# Side chains at the interface of a minibinder and a DUF4304 protein

The target was a DUF4304 domain-containing protein from Bacteroidota, possibly a single domain of it. Its partner was a minibinder of 63 residues in three helices.

Target sequence: MTTAKDIQTDFIKTYLKPTLKEHGFKTSGQTWWKSKGDFFLVINLQNSQWNSKEELSFCLNIGVALTEKLADKEKKKATYVDLATQVREDAYLTEERQQIKKSQGGWLGYKITDKTNLSEFITDFKIDLEDNILKILNSFETLHDCITFYQKFGFWGDNLKRQIEDCGLKTN

Starting binder sequence: MTPQEAQEVEQGSNLFKLGVKLWKAGRIKEAKALFRNVLAWLETTDYDVPNREKTKAYIKKRL

Folding the sequences together gives this model.
Amino acid sequence: MTTAKDIQTDFIKTYLKPTLKEHGFKTSGQTWWKSKGDFFLVINLQNSQWNSKEELSFCLNIGVALTEKLADKEKKKATYVDLATQVREDAYLTEERQQIKKSQGGWLGYKITDKTNLSEFITDFKIDLEDNILKILNSFETLHDCITFYQKFGFWGDNLKRQIEDCGLKTN
Amino acid sequence: MTPQEAQEVEQGSNLFKLGVKLWKAGRIKEAKALFRNVLAWLETTDYDVPNREKTKAYIKKRL
Repeated sequence: MTTAKDIQTDFIKTYLKPTLKEHGFKTSGQTWWKSKGDFFLVINLQNSQWNSKEELSFCLNIGVALTEKLADKEKKKATYVDLATQVREDAYLTEERQQIKKSQGGWLGYKITDKTNLSEFITDFKIDLEDNILKILNSFETLHDCITFYQKFGFWGDNLKRQIEDCGLKTN
Repeated sequence: MTPQEAQEVEQGSNLFKLGVKLWKAGRIKEAKALFRNVLAWLETTDYDVPNREKTKAYIKKRL
């Protein structure tokens, strides 16, 4: 008997992990990271704490970690704890995609049930990940690019600027 | 409370809870990284955050 978690596991194994690896991300648990030199791009999958066998929700926490501020610089990787800034996936999507996601329901971001057709879910999710999220993240070449995108998000934009200034890093 | 405000408060709470979990597991450097972000948020946010002062005190004692 297939649970919602079984379908999510299959989604991660067959689509999410391979796709992010193809785009240069490395994996640690439910977190993916890619170095850009002075910073890392980071994607973290967060499950709702109210998931069941029949229905689960999850979101993506997406942002930037500074190489100089890694909690453990010797590992030369970034994890969820290292994020200087982060926002959820809607911040990267078109208004149309945000509306479609809302219409599909889900307590948090994306919804999978024990009746979800995985192929259809992937086809829809692919628009968000490949055409939107990764397109924007891959456009970040400098810390200035990061600041420009995140400055509209209040605390997280301010936190990114503050941490860059704390390190004496150049934003160009 | 707006949807953006509710999301930010939930996010801050989740970061704090993870920091506590990491601290109790002996992963102190990682816990401190989260705690610095949570503290910065609690010191600057205009939002009404449950247990704000208690959370700030817990973090400051460990930083």

The site on the target brought together Tyr80 and Val81 on one helical segment, Gln86 and Arg88 on a strand, and the helical residues Phe155, Trp156, Asn159, Arg162 and Gln163. The binder faced it with helices 1 and 2. All structures and outcomes described here were computational predictions, and none was measured. Each variant was made from, and compared with, the working design, meaning the best design up to that point.

## Helix 3

The binder mutation p.Thr55Ile left the ranking essentially unchanged. Position 55 lay in helix 3, where neither threonine nor isoleucine kept a consistent contact with the target. Exchanging a hydroxyl for more hydrocarbon probably mattered little because the side chain had no partner across the interface. The starting sequence remained the working design.

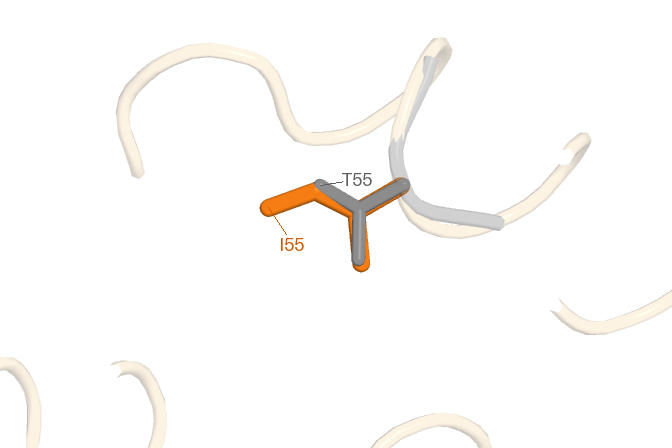
The binder mutation p.Thr55Ile, with the old side chain gray and the new one orange; target residues are blue in close-ups, but none is near enough to appear here. Dashes in these pictures mark polar contacts in a single prediction; the description keeps to bonds found in a majority of the models.

## Helices 1 and 2 against Arg88, Tyr80 and Val81

A variant combining p.Glu10Arg and p.Leu15Lys, both in helix 1, ranked about the same and was not kept. Glu10 had formed a salt bridge with target Arg88, whereas the like-charged Arg10 found no lasting partner. Lys15 lay against target Tyr80 and Trp156 as leucine had, which its long aliphatic stem allows, and added a hydrogen bond to target Gln86. Elsewhere, binder Glu8 and Asn37 gained contacts with Trp156, while binder Gln11 lost its hydrogen bond to that residue and Gln7 left Arg88. Gains and losses may have cancelled.

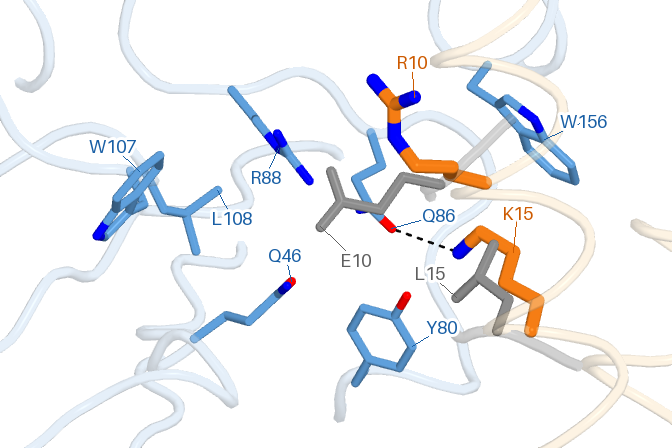
The mutations p.Glu10Arg and p.Leu15Lys, with target residues including Tyr80, Gln86, Arg88 and Trp156.

On its own, p.Glu10Met also made no appreciable difference, and Glu10 stayed. The salt bridge to target Arg88 disappeared, and methionine put no regular contact in its place. This suggested that the ion pair contributed little, as often happens when water competes for both charges.

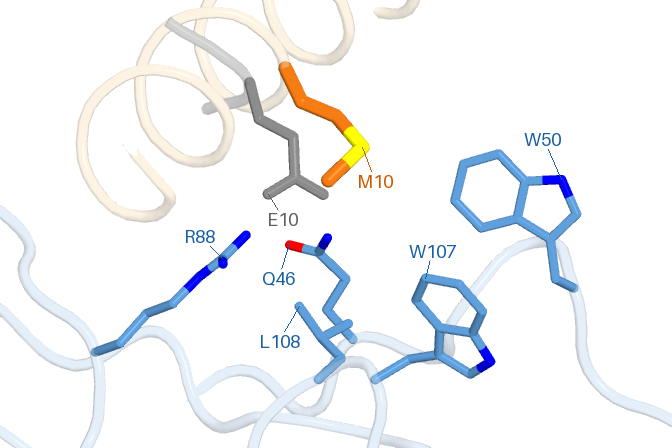
The mutation p.Glu10Met near target Gln46, Trp50, Arg88, Trp107 and Leu108.

The pair p.Leu15Val and p.Leu34Thr ranked far lower. In helix 1, Leu15 had reached both Tyr80 and Trp156 of the target, but the shorter valine reached only Trp156. In helix 2, Leu34 had rested on target Val81, which threonine only grazed. Binder Gln7 also lost its contact with target Arg88. Both new residues are smaller and β-branched, so thinner packing and less stable helices were plausible causes, although the two mutations could not be judged separately.

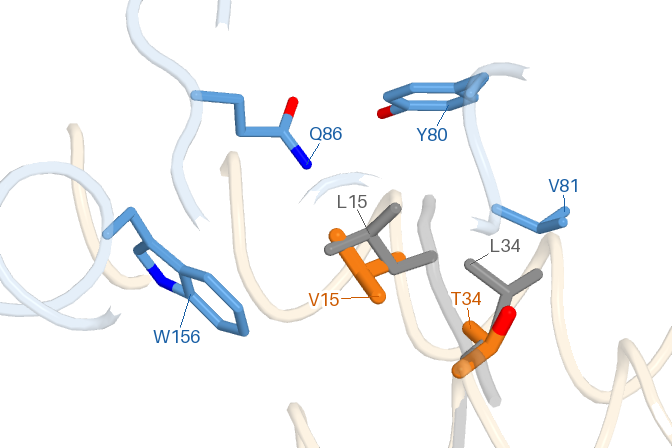
The mutations p.Leu15Val and p.Leu34Thr with target Tyr80, Val81, Gln86 and Trp156.

With p.Glu30Ile, the design was much less likely to bind, by the model. Glu30 in helix 2 had lain against target Val81, a neighbour that might seem to suit a hydrophobic replacement. The variant could not be placed reliably on the target, however, so there were no new contacts from which to explain the drop.

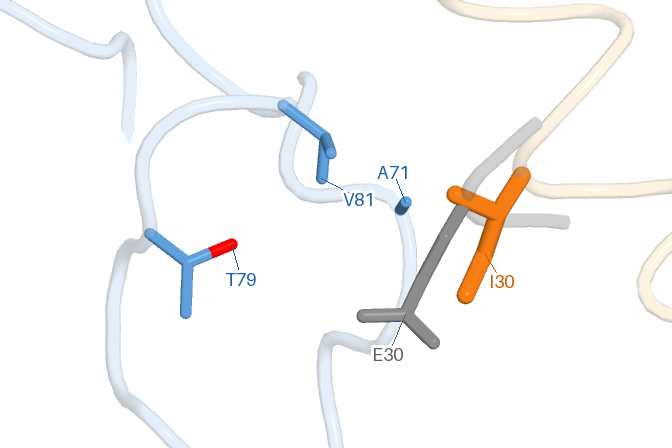
The mutation p.Glu30Ile with target Ala71, Thr79 and Val81.

## The polar contacts and their neighbours

The mutation p.Gln11Tyr was predicted to destabilize the complex severely. From helix 1, Gln11 had hydrogen bonded to target Gln86 and Trp156 and also leaned on the tryptophan. Tyrosine engaged target Arg88 instead, lying against it and forming hydrogen bonds that included one to its backbone. These new bonds apparently could not replace glutamine's link between two parts of the site, which a long, rigid ring may have been unable to make.

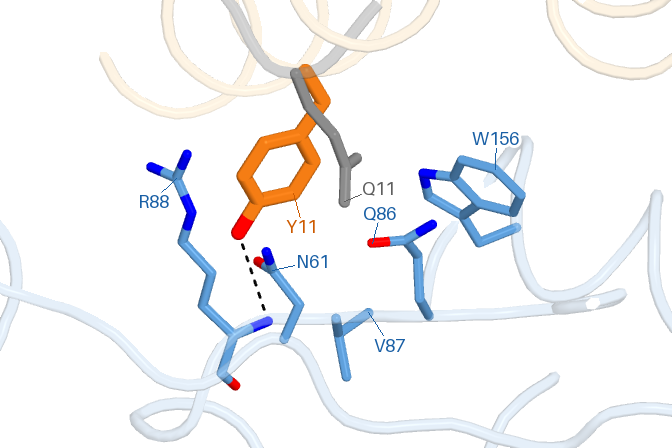
The mutation p.Gln11Tyr among target Asn61, Gln86, Val87, Arg88 and Trp156.

In helix 2, p.Asn37Met ranked worse. Asn37 had hydrogen bonded to the backbone of target Leu83 and to target Asn159 and Gln163. Methionine gave up this network and settled against target Phe155 and Trp156, while binder Ala40 lost its contact with Phe155. A short amide able to donate and accept hydrogen bonds seemed to suit this spot better than a hydrophobic chain, despite the aromatic rings nearby.

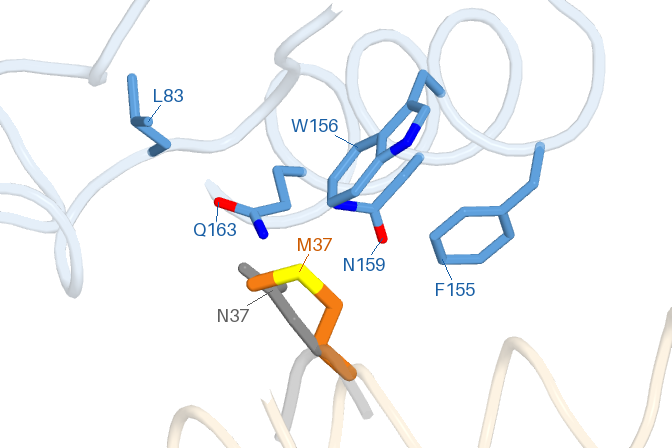
The mutation p.Asn37Met with target Leu83, Phe155, Trp156, Asn159 and Gln163.

Together, p.Gln11His and p.Leu34Gln lowered the ranking sharply. Histidine kept the hydrogen bond to target Gln86 and nestled among Gln86, Arg88 and Trp156, but no longer hydrogen bonded to the tryptophan. Gln34 merely brushed target Tyr80 and Val81, where leucine had sat against the valine. Binder Leu22 picked up a contact with Val81, and Gln7 lost its own with Arg88. The missing hydrogen bond, the polar amide beside a hydrophobic patch, or both could have been responsible.

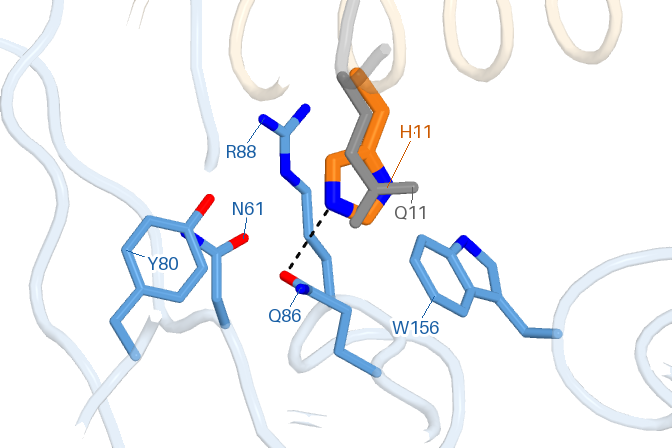
The mutation p.Gln11His with target Asn61, Tyr80, Gln86, Arg88 and Trp156.

The variant carrying p.Leu18Met and p.Glu30Val ranked far worse. Met18 in helix 1 still met target Tyr80, and Val30 still met target Val81, so the contacts did not account for the result. Valine, like the isoleucine tried earlier at position 30, is hydrophobic and β-branched. That hinted at a shared cause, but a cost from Met18 could not be excluded.

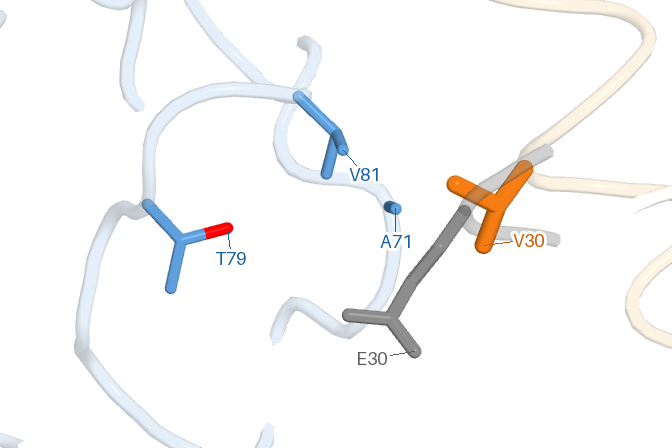
The mutation p.Glu30Val with target Ala71, Thr79 and Val81.

## Helix 2 from Phe155 to Val81

The mutation p.Ala40Trp made binding far less likely in the model. Alanine's methyl group had touched only Phe155 of the target. Tryptophan spread across target Phe155, Asp158, Asn159 and Arg162, and binder Asn37 gained a hydrogen bond to Arg162. A broader contact therefore did not mean a better design. The indole may have crowded a place where the two helices approached closely, or shielded polar groups from water.

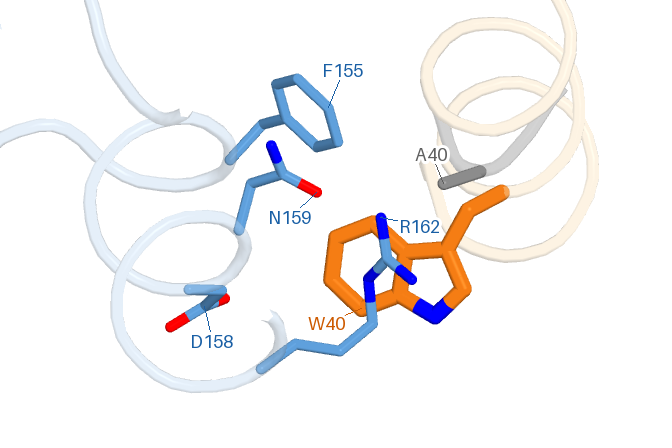
The mutation p.Ala40Trp with target Phe155, Asp158, Asn159 and Arg162.

Combining p.Lys29Arg with p.Glu30Asp gave a variant that ranked level with the working design, and neither mutation was retained. Lys29 had hardly reached target Ala71, whereas arginine formed a salt bridge with target Asp72. Aspartate preserved the contact between position 30 and target Val81. Set beside the isoleucine and valine variants, this was consistent with a preference for an acidic residue at position 30, though the new salt bridge could have masked a cost of the shorter chain.

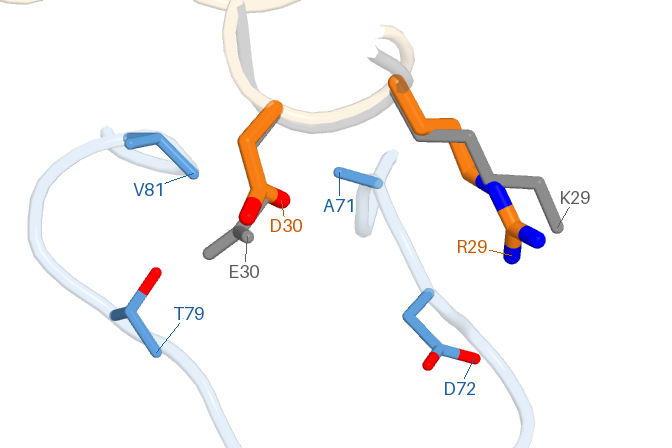
The mutations p.Lys29Arg and p.Glu30Asp with target Ala71, Asp72, Thr79 and Val81.

The p.Ala40Ile variant ranked lower. Isoleucine contacted target Arg162 and lost the contact that alanine had made with target Phe155. Its branched side chain probably could not fit the space that a methyl group occupied beside the ring.

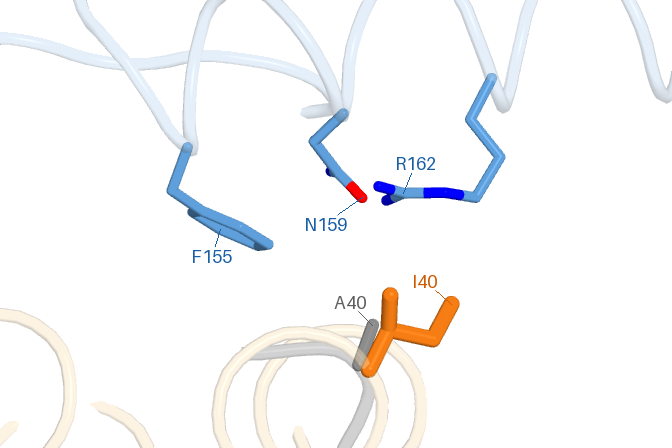
The mutation p.Ala40Ile with target Phe155, Asn159 and Arg162.

Introducing p.Leu18Asp with p.Ala40Leu was predicted to destabilize the complex. Asp18 stayed against target Tyr80, as leucine had, and added a hydrogen bond to it. Leu40 kept target Phe155 and extended to Arg162, while binder Asn37 gained a contact with target Trp156. No lost contact explained the outcome. The cost may have come from placing a charge against an aromatic ring, from extra bulk at position 40, or from both.

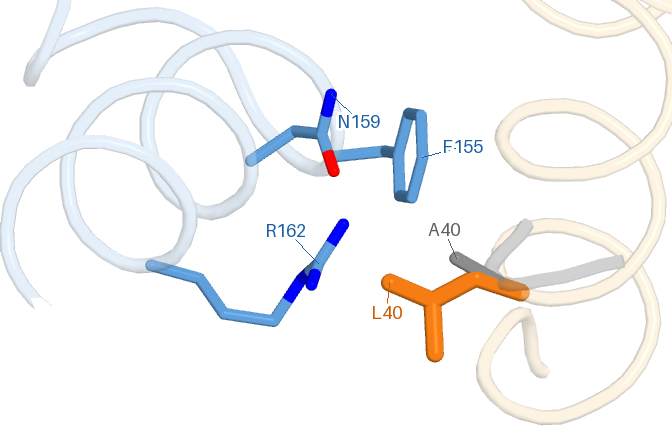
The mutation p.Ala40Leu with target Phe155, Asn159 and Arg162.

A variant with p.Gln7Thr and p.Ala40Gln ranked worse as well. Threonine in helix 1 maintained glutamine's contact with target Arg88, and Gln40 touched target Arg162 in addition to Phe155. The effect of Thr7 was not isolated. Still, every variant that enlarged residue 40 had reached Arg162 and fallen in rank, whether the side chain was aromatic, aliphatic or polar, which pointed to size as the problem.

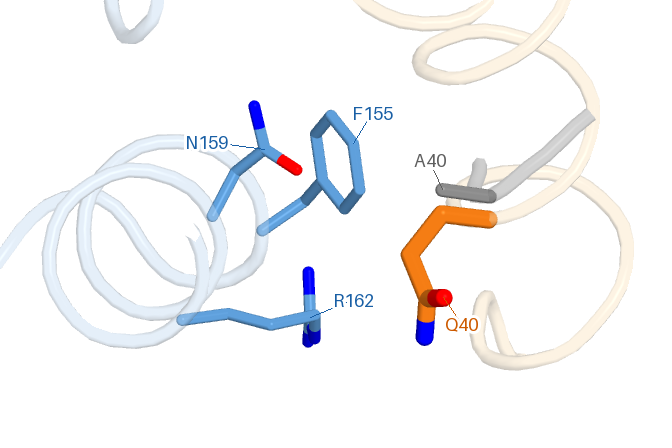
The mutation p.Ala40Gln with target Phe155, Asn159 and Arg162.

## Around Tyr80

By the model, p.Leu34Phe left the design less likely to bind. Phenylalanine retained leucine's contact with target Val81 and added one with Tyr80, so the contacts alone gave no reason for the decline. A flat, rigid ring may have fitted this patch less well than leucine. The working design was still the starting sequence.

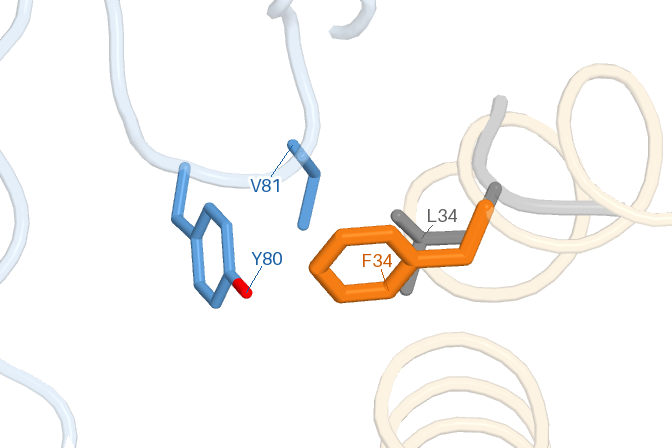
The mutation p.Leu34Phe with target Tyr80 and Val81.

In helix 1, p.Leu15Asn ranked higher and was carried into the working design. Leucine had lain against target Tyr80 and Trp156. Asparagine let go of the tryptophan but stayed against Tyr80 and hydrogen bonded to it, and binder Leu34 now also reached that tyrosine. Tyrosine offers polar atoms as well as a ring, and a compact amide may have satisfied one of them while leaving room for Leu34 to approach.

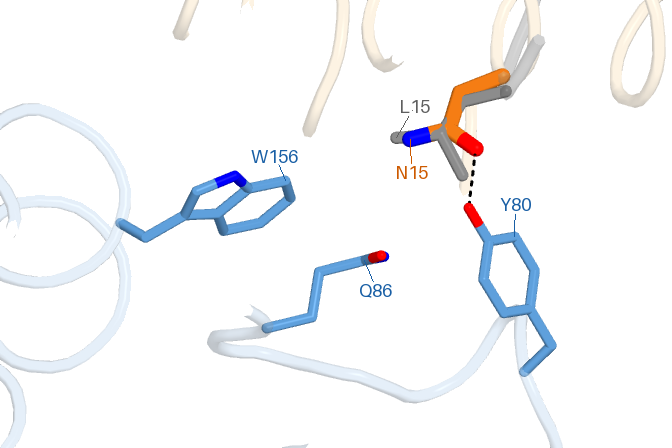
The mutation p.Leu15Asn with target Tyr80, Gln86 and Trp156.

On this new background, p.Gln7Glu with p.Asn15Ser ranked about equally and was not adopted. Glu7 remained against target Arg88 and added a hydrogen bond to its backbone. Serine kept the hydrogen bond to target Tyr80 without asparagine's packing, and binder Gln11 lost its bond to target Gln86. The result fitted the idea that a small hydrogen-bonding residue suited position 15, although Glu7 might have offset a loss there.

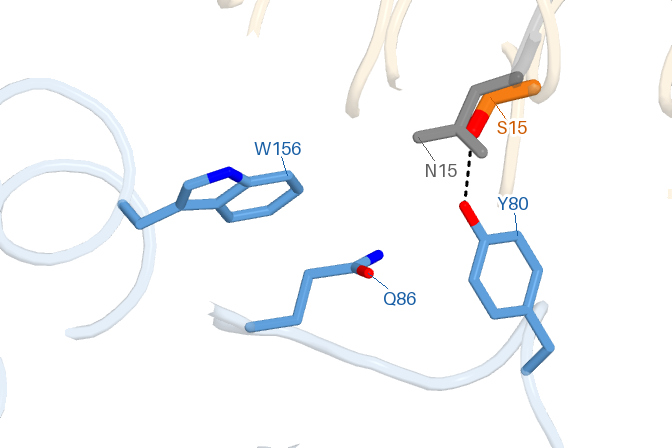
The mutation p.Asn15Ser with target Tyr80, Gln86 and Trp156.

## Around Phe155

The combination of p.Glu8Thr and p.Trp41Leu was predicted to stabilize the complex, and both joined Asn15 in the working design. In helix 1, Glu8 had only skimmed target Phe153 and Phe155, whereas threonine sat against Phe155. In helix 2, leucine held the contact that tryptophan had made with the same ring. Binder Thr45, in a loop, also came to rest on Phe155, while Gln11 lost its hydrogen bond to target Gln86. Smaller side chains may have let the binder close around the phenylalanine, but neither mutation could be credited alone.

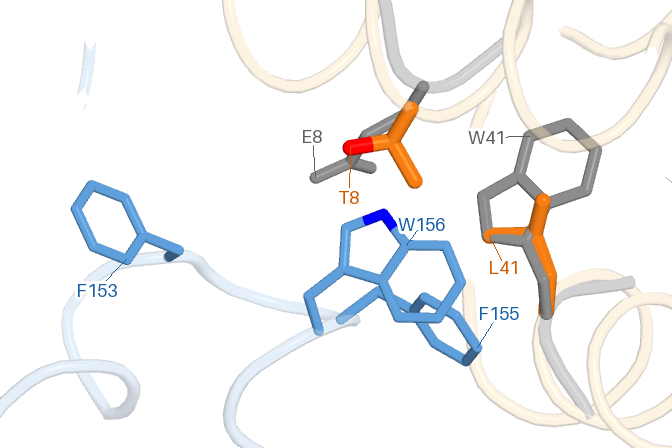
The mutations p.Glu8Thr and p.Trp41Leu with target Phe153, Phe155 and Trp156.

The mutation p.Thr8Ser scarcely moved the ranking, so threonine stayed. Lacking threonine's methyl group, serine made only glancing contact with target Phe155 and Trp156, while binder Gln4 gained a hydrogen bond to the backbone of target Lys152. Either the packing of residue 8 against Phe155 mattered little, or the new bond made up for it.

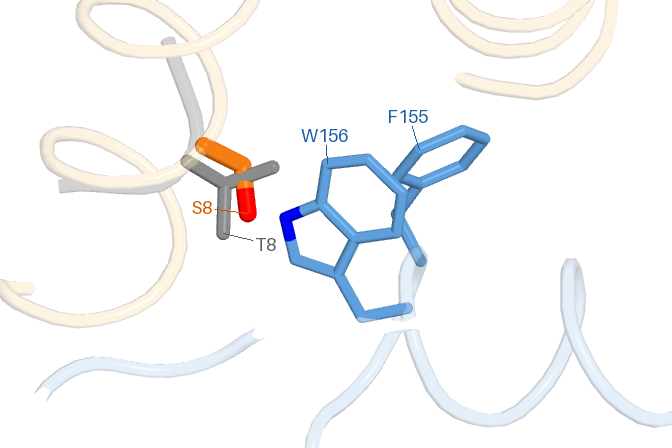
The mutation p.Thr8Ser with target Phe155 and Trp156.

## The whole interface

The best design overall carried p.Glu8Thr, p.Leu15Asn and p.Trp41Leu. It ranked far higher than the starting sequence, and its interface was predicted with confidence.

Final binder sequence: MTPQEAQTVEQGSNNFKLGVKLWKAGRIKEAKALFRNVLALLETTDYDVPNREKTKAYIKKRL

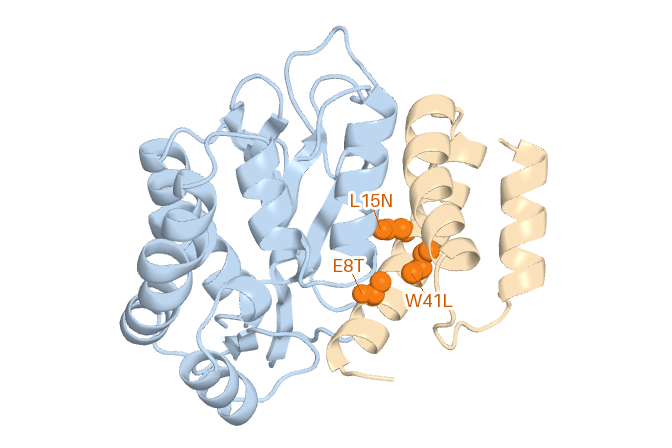
The whole final complex, with the target pale blue, the binder pale orange and the side chains that differ from the start as orange spheres.

The predictions favored a binder that surrounded target Phe155 with modestly sized side chains. Thr8, Ala40 and Leu41 did this, joined by Thr45 and Tyr47 from a loop. Serine served about as well at position 8, but every variant with a residue larger than alanine at position 40 ranked lower. At target Tyr80 and Val81, the preferred arrangement was a small hydrogen-bonding residue at binder position 15, leucines at 18 and 34, and an acidic residue at 30. The evidence for Leu18 came only from paired mutations.

Between these patches, the model favored two binder amides: Gln11, bonded to target Trp156, and Asn37, bonded to target Asn159, Gln163 and the Leu83 backbone. The salt bridge from binder Glu10 to target Arg88 appeared dispensable. The changes to avoid, according to the predictions, were bulk at position 40, an aromatic ring at 11 or 34, a hydrophobic β-branched residue at 30, methionine in place of the hydrogen bonds at 37 and, less certainly, a polar residue at 34.